Changes to a minibinder against ADP-ribosylation factor-like protein 6

The target was ADP-ribosylation factor-like protein 6 from Spiruromorpha.

Target sequence: MGLLSQISIALGVSRKQVNILMIGLDNSGKTTIINKMKKEEDRVTQITPTIGYTTEKFIFNNTTFLVHDMSGQGKYRNLWENYYKEVDGVVFVIDSNDRLRIAVICDELRLLLDHTEFNRKKIPLLVFINKMDEKGAMTTSEINDNIGLNSINNRNWRICATCAITGEGLKDGFQWLLENIRACTESKNS

Starting binder sequence: VTLEELERAIEASGNGLMPKYYQRLFVRYTRAAEAGDEEAAAQEAAFYEAYRRYMARRGLRYTGRQ

Predicted complex (target, then binder):
């Protein structure tokens, strides 16, 4: 067993793949975010509404992100919880212009945070405030005041302003998520 | 609630966020409509129509789901 083989084993212990649940209301931009993180040659040029459930992959910082892109339509949101115990991190996507449904967003976020299966592990929560470039977008402060993220004290969480069309904020968010997934793994091993 | 009441609530806010009372009411109607309550679905639709009108008066197009 050579040194290169030992290095490869160590890299395997550092998790070369992470499982991510991507949730949020319909039209929040979840699929657009995933598409923007793919290599240019793998991107689709037209994003259609997500119907049902899809699994997507992209590579970031030498790690494969396996992403469960869930439908955000109301009748399908009860399916999100089926994945809570198998994922390493959750990304909750909010459309910064969705003033009408801000309380629904808050309710869905509370359902996630209070869920028994989600609370079995301290997996990190990343919140994307998407479409910040659009006219009329709520500020991050307005959104946080309505959804109450600052009350979270039992897991690592971060809010990131994003524009999925340009990619702004996405890499910083996924970098934070990856670091916090890895921190959870190292804490478990200690 | 009536469409007229909802339009007044949105306009009074100045920023398109309804007062918390109406926000909580919308959540109740949305959940009941998801469970098949037809009266709740009609009420939910009134919220969407009020918001669509608010956006239209500002030259913005509402493209959310109905």
């Amino acid at each position: 067993m050579g040194l290169l083989s030992q290095i490869s084993i160590a890299l395997g212990v550092s998790r070369k793949q992470v499982n991510i649940l991507m949730i949020g209301l319909d039209n929040s931009g979840k699929t657009t975010i995933i598409n923007k993180m793919k290599k240019e040659e793998d991107r689709v040029t037209q994003i259609t509404p997500t119907i049902g459930y899809t699994t997507e992959k992209f590579i970031f910082n030498n790690t494969t992100f396996l992403v469960h892109d869930m439908s955000g339509q109301g009748k399908y949101r009860n399916l999100w919880e089926n994945y809570y115990k198998e994922v390493d991190g959750v990304v909750f996507v909010i459309d910064s212009n969705d003033r009408l449904r801000i309380a629904v967003i808050c309710d869905e976020l509370r359902l996630l945070l209070d869920h028994t299966e989600f609370n079995r592990k301290k997996i990190p929560l990343l919140v994307f405030i998407n479409k910040m470039d659009e006219k009329g977008a709520m500020t991050t402060s307005e959104i946080n005041d309505n959804i109450g993220l600052n009350s979270i004290n039992n897991r690592n969480w971060r809010i990131c302003a994003t524009c999925a069309i340009t990619g702004e904020g996405l890499k910083d968010g996924f970098q934070w998520l990856l670091e916090n997934i890895r921190a959870c793994t190292e804490s478990k091993n200690s | 609630v009536t469409l007229e009441e909802l339009e007044r609530a949105i306009e009074a806010s100045g920023n398109g966020l309804m007062p918390k009372y109406y926000q909580r009411l919308f959540v109740r109607y949305t959940r009941a409509a998801e469970a098949g309550d037809e009266e709740a679905a009609a009420q939910e639709a009134a919220f969407y129509e009020a918001y669509r009108r608010y956006m239209a008066r500002r030259g913005l197009r509402y493209t959310g789901r109905q």

Nothing was measured in a laboratory; all structures were predicted, and each effect was judged from the computed interface.

The first round made the change L17R in a binder loop, and the calculation disfavored it. Leucine had rested against target R99 and I102, whereas arginine left both and formed a hydrogen bond with target N146. Binder Y48 also gained contact with target R101, but the new interactions apparently did not repay the lost packing. The starting sequence remained the working design.

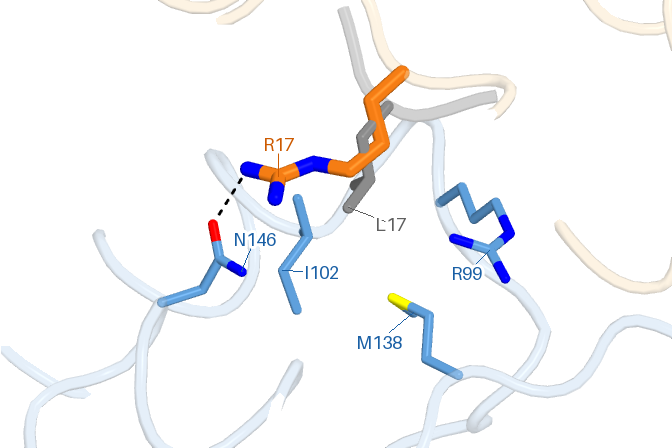
L17R beside target R99, I102, M138 and N146, with the old side chain gray, the new one orange and target residues blue. Only one of the repeated predictions is pictured each time, with dashes for its possible hydrogen bonds; the description keeps to bonds found in a majority of the models.

Q23W, in the binder's second helix, scored below the working design. Glutamine had only grazed target I102 and A103. Tryptophan lay against both and reached target N146, but binder L17 lost its contact with I102, suggesting that the large ring intruded on a neighbor's packing.

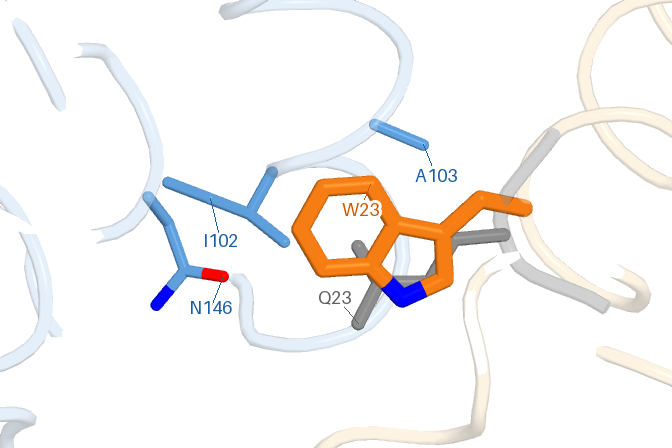
Q23W with target I102, A103 and N146.

Farther along that helix, E34S made no appreciable difference to the prediction and was not kept. Glutamate had touched target G74 and formed a salt bridge with target R77, while serine found no lasting partner. Binder R31 also lost both its bridge to target E108 and its closeness to the like-charged R77. These charge interactions seemed to contribute little on balance.

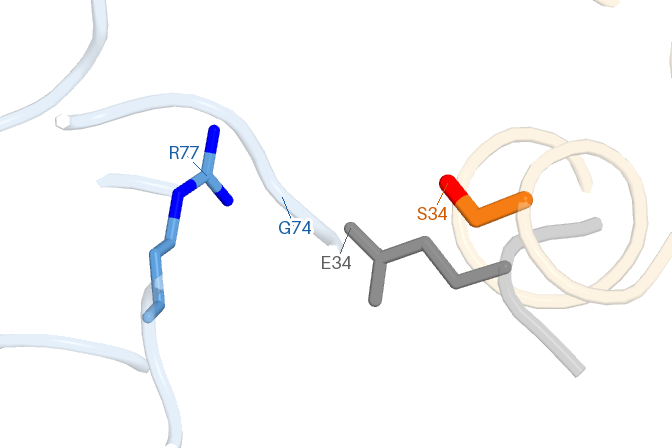
E34S with target G74 and R77.

F26Q, also in the second helix, was computed to be unfavorable. The aromatic ring had sat against target L100, R101 and V104, and glutamine replaced that packing with a hydrogen bond to the L100 backbone. Binder M55 gained contact with target R99, but binder N15 and F47 lost theirs with target R99 and L100, respectively. A polar amide was probably a poor cover for this largely nonpolar patch.

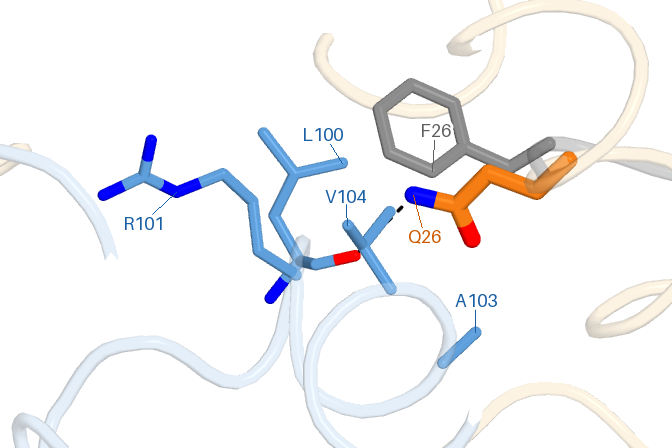
F26Q with target L100, R101, A103 and V104.

The fifth round tried Q23L, and predicted affinity fell sharply. Glutamine had made only glancing contact with target I102 and A103, yet the leucine variant could not be placed reliably on the target, leaving no contacts to explain the loss.

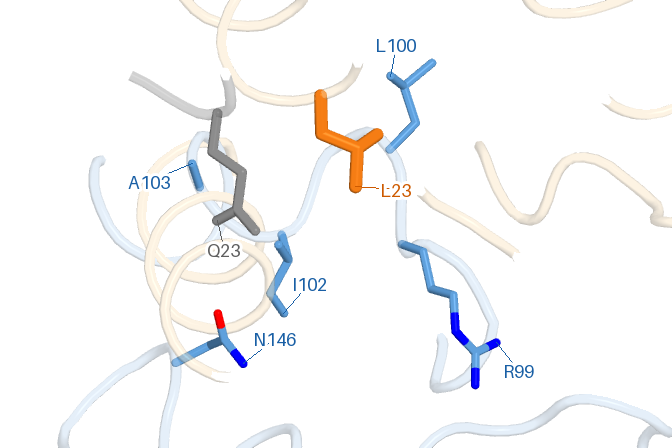
Q23L laid onto the earlier design's pose, with target R99, L100, I102, A103 and N146.

The loop change G16P scored about level with the working design and was set aside. Proline pressed against target R99, which glycine had hardly reached, but the backbone hydrogen bond from binder N15 to R99 disappeared. The gain and loss may have cancelled.

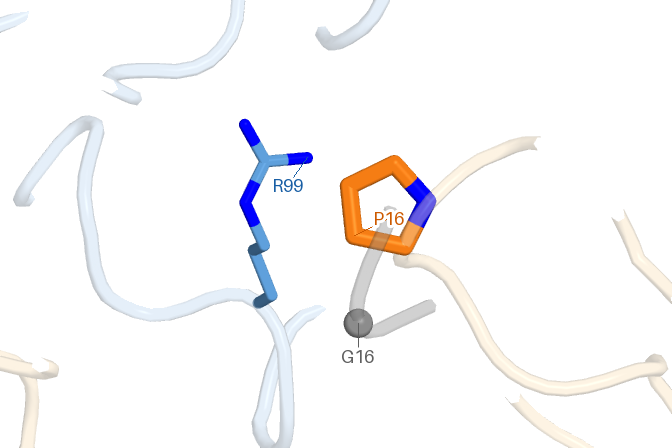
G16P with target R99.

G16D, Q23V and F26M, made together in the loop and second helix, were strongly disfavored by the calculation. Of the old residues, F26 had packed against the target and the other two had only brushed it. No dependable binding arrangement emerged for the variant, and the loss could not be assigned to any one change.

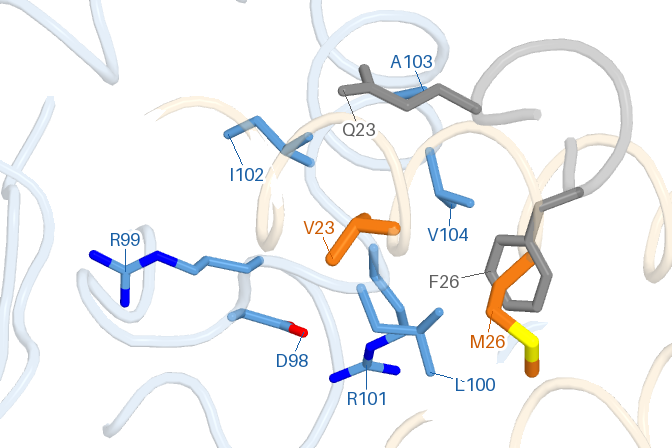
F26M and Q23V laid onto the earlier design's pose, with target residues D98 through V104.

R65P, in the binder's terminal loop, scored above the starting sequence and gave a new working design. Arginine had skimmed target D26 and N27, and proline had no consistent partner. Elsewhere, target R77 lost both its like-charge encounter with binder R31 and its salt bridge with binder E34. These contacts did not clearly explain the gain, although proline may have helped by restricting a flexible tail.

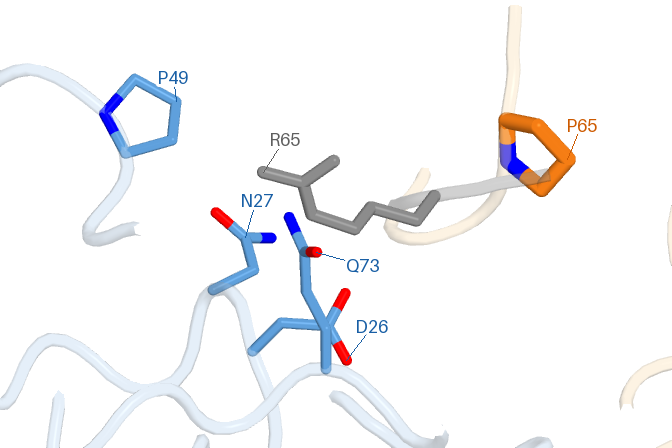
R65P with target D26, N27, P49 and Q73.

The ninth round repeated L17R on this background, where it scored far below the working design. Leucine had been nestled against target R99, I102 and M138, and arginine again traded the packing for a hydrogen bond to target N146. The loss of a more extensive nonpolar contact may explain the heavier penalty.

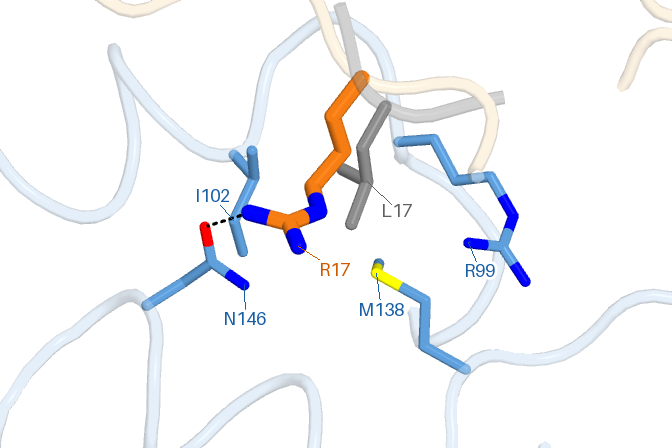
L17R with target R99, I102, M138 and N146.

With F26L, predicted affinity stayed essentially the same, and phenylalanine was retained. Leucine covered target L100, R101 and V104 just as the ring had. Set beside the glutamine result, this suggested that the position needed a nonpolar side chain, though not necessarily an aromatic one.

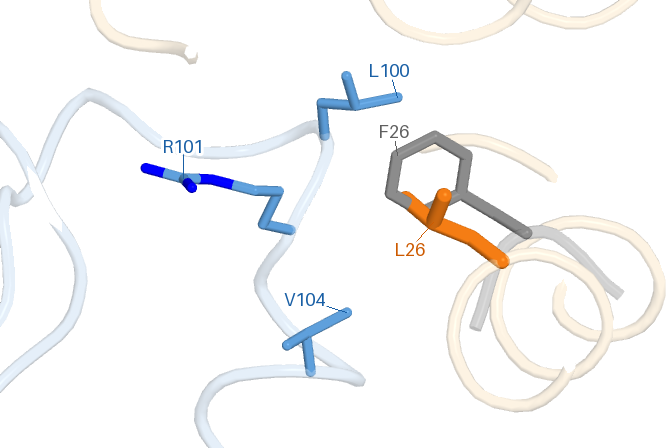
F26L with target L100, R101 and V104.

A35R, in the second helix, was computed to be neutral and was not adopted. Neither alanine nor arginine engaged the target steadily, so the added charge presumably had little to act on.

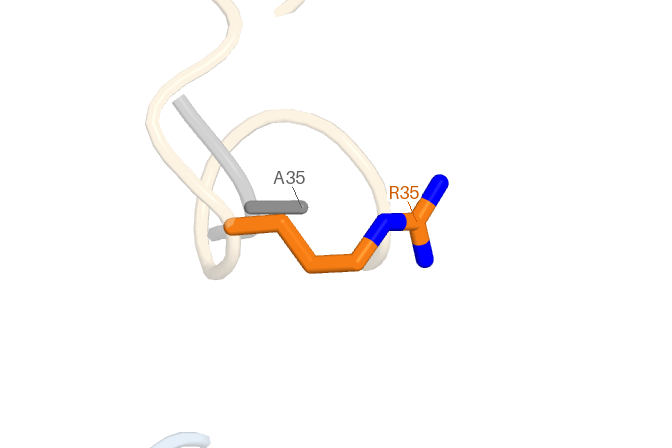
A35R, with no target residue near enough to be drawn.

In the third helix, R58K left the prediction about where it was, and the working design stood. Arginine had been in marginal contact with target K135, while lysine kept the positive charge and made no lasting contact. Little seemed to depend on the difference.

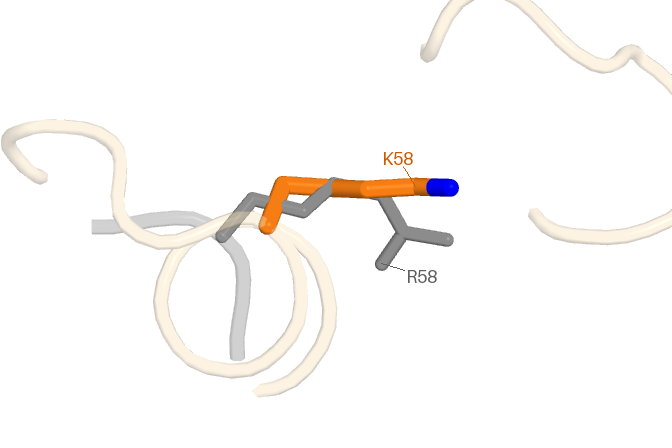
R58K, with no target residue within drawing range.

M55A, in the same helix, was favored by the calculation and carried forward. Neither side chain held a steady target contact, but the interface shifted elsewhere. Binder T63 gained packing and a hydrogen bond with target D98, and binder Q23 settled against target I102. Meanwhile, binder F47 left target L100, and binder Y51 lost its hydrogen bond to the backbone of target N97. The smaller residue may have acted indirectly, letting the terminal loop seat more closely.

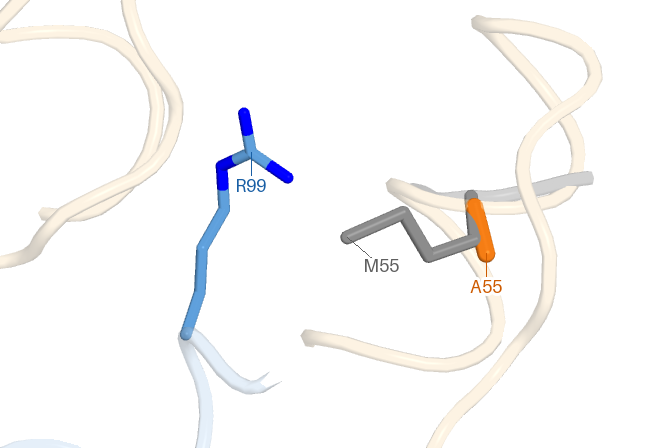
M55A with target R99.

The fourteenth round combined L17R, M18F and F26L. Predicted affinity rose, and all three entered the working design. This time arginine kept leucine's packing against target R99 and I102, though not M138, and formed a salt bridge with target E142 that may have offset the nearby positive charge of R99. In the same loop, F18 reached target L100, where methionine had made no steady contact, while binder L26 preserved the packing against target L100 and V104.

Alone on earlier backgrounds, L17R had been unfavorable and F26L neutral. M18F was never tested separately and the background had since changed, so the gain could be credited only to the combination.

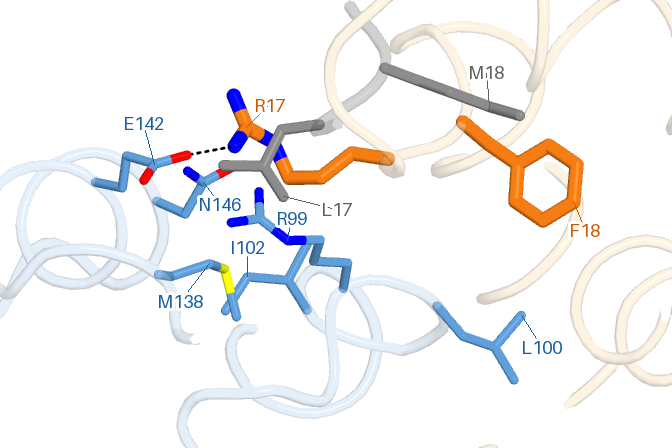
L17R and M18F with target R99, L100, I102, M138, E142 and N146.

P65Q, in the terminal loop, was computed to be highly unfavorable. Proline by now lay against target R101, whereas glutamine only brushed target D26 and N27, as the original arginine had. Binder T63 lost its packing with target N97 and its hydrogen bond to target D98, and binder R58 lost a backbone hydrogen bond to target K135. This supported the inference that proline held the tail in a useful shape.

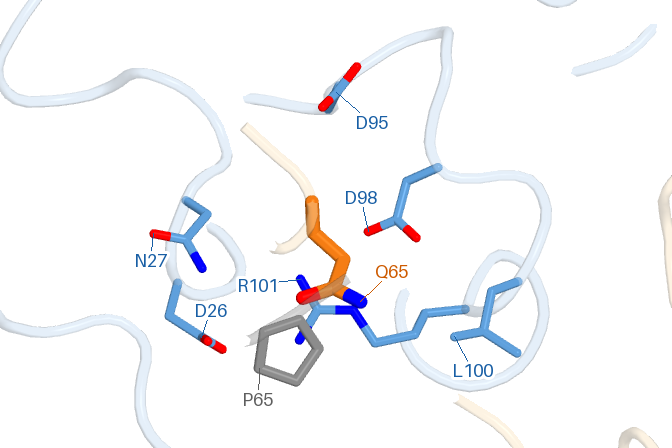
P65Q with the old binder laid onto the new pose, near target D26, N27, D95, D98, L100 and R101.

When Q23F, T30S and R31I were made together in the second helix, predicted affinity fell steeply. Glutamine had touched target A103, threonine had touched target V104, and arginine had formed salt bridges with target D107 and E108. The variant had no reliable modelled position. Isoleucine could not have supplied those bridges, but hydrophobic residues at binder position 23 had already fared poorly alone, so the cause remained unresolved.

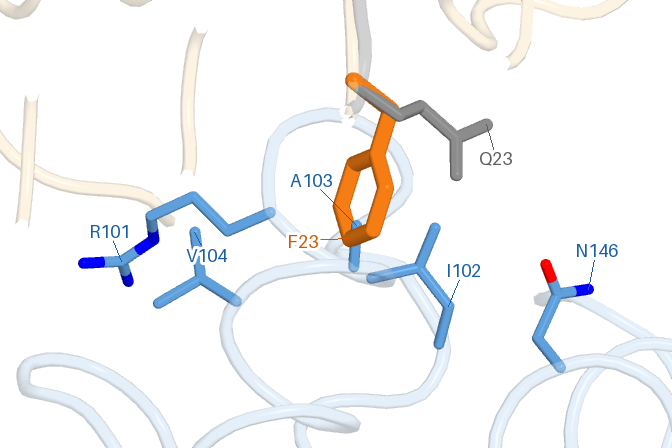
Q23F laid onto the earlier design's pose, with target R101, I102, A103, V104 and N146.

L60A, in the terminal loop, scored below the working design and was dropped. Leucine had leaned on target K135, a contact that alanine did not keep, and the backbone hydrogen bond from binder R58 to K135 went with it. The longer side chain probably suited the nonpolar stem of the lysine.

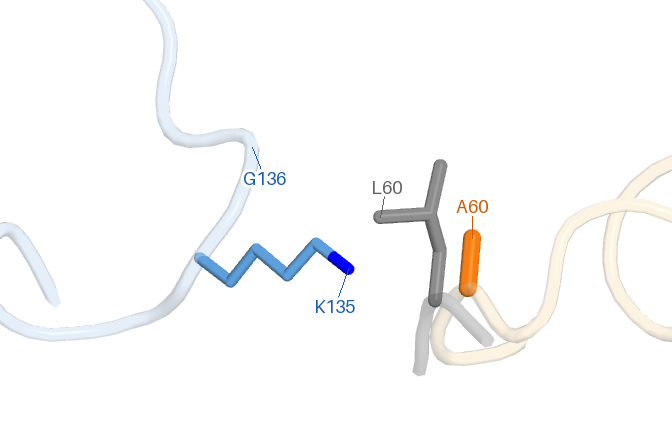
L60A with target K135 and G136.

The best design was the one from the fourteenth round, carrying L17R, M18F, F26L, M55A and R65P. It scored far above the start, and its interface was predicted with confidence.

Final binder sequence: VTLEELERAIEASGNGRFPKYYQRLLVRYTRAAEAGDEEAAAQEAAFYEAYRRYAARRGLRYTGPQ

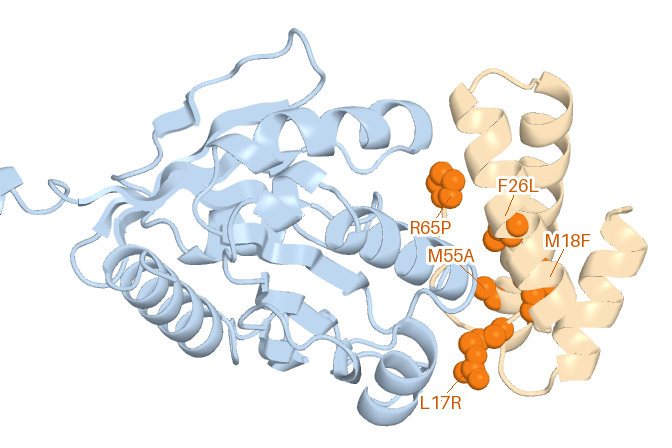
The whole final complex, with the target pale blue, the binder pale orange and side chains that differ from the start as orange spheres.

Overall, the predictions favored nonpolar cover for the target stretch from R99 to V104. Binder F18, L26, Y48 and Y51 gathered around target L100, and binder L26, V27 and T30 met target V104. Binder position 26 accepted phenylalanine or leucine, while glutamine was disfavored. Position 17 appeared to need packing against target R99 and I102, and arginine was favored there only within a combination in which it kept that packing and reached target E142.

Around this center, the predictions favored a small residue at binder position 55, leucine at 60 against target K135, and proline at 65, with binder T63 hydrogen-bonded to target D98. Binder R31 paired with target D107 and E108, and binder R61 with target D95 and E134, although neither was tested alone. The single changes at binder positions 16, 34, 35 and 58 mattered little. The changes to avoid, according to the calculation, were hydrophobic replacements for binder Q23, shortening L60, removing P65, and trading central packing for a lone hydrogen bond.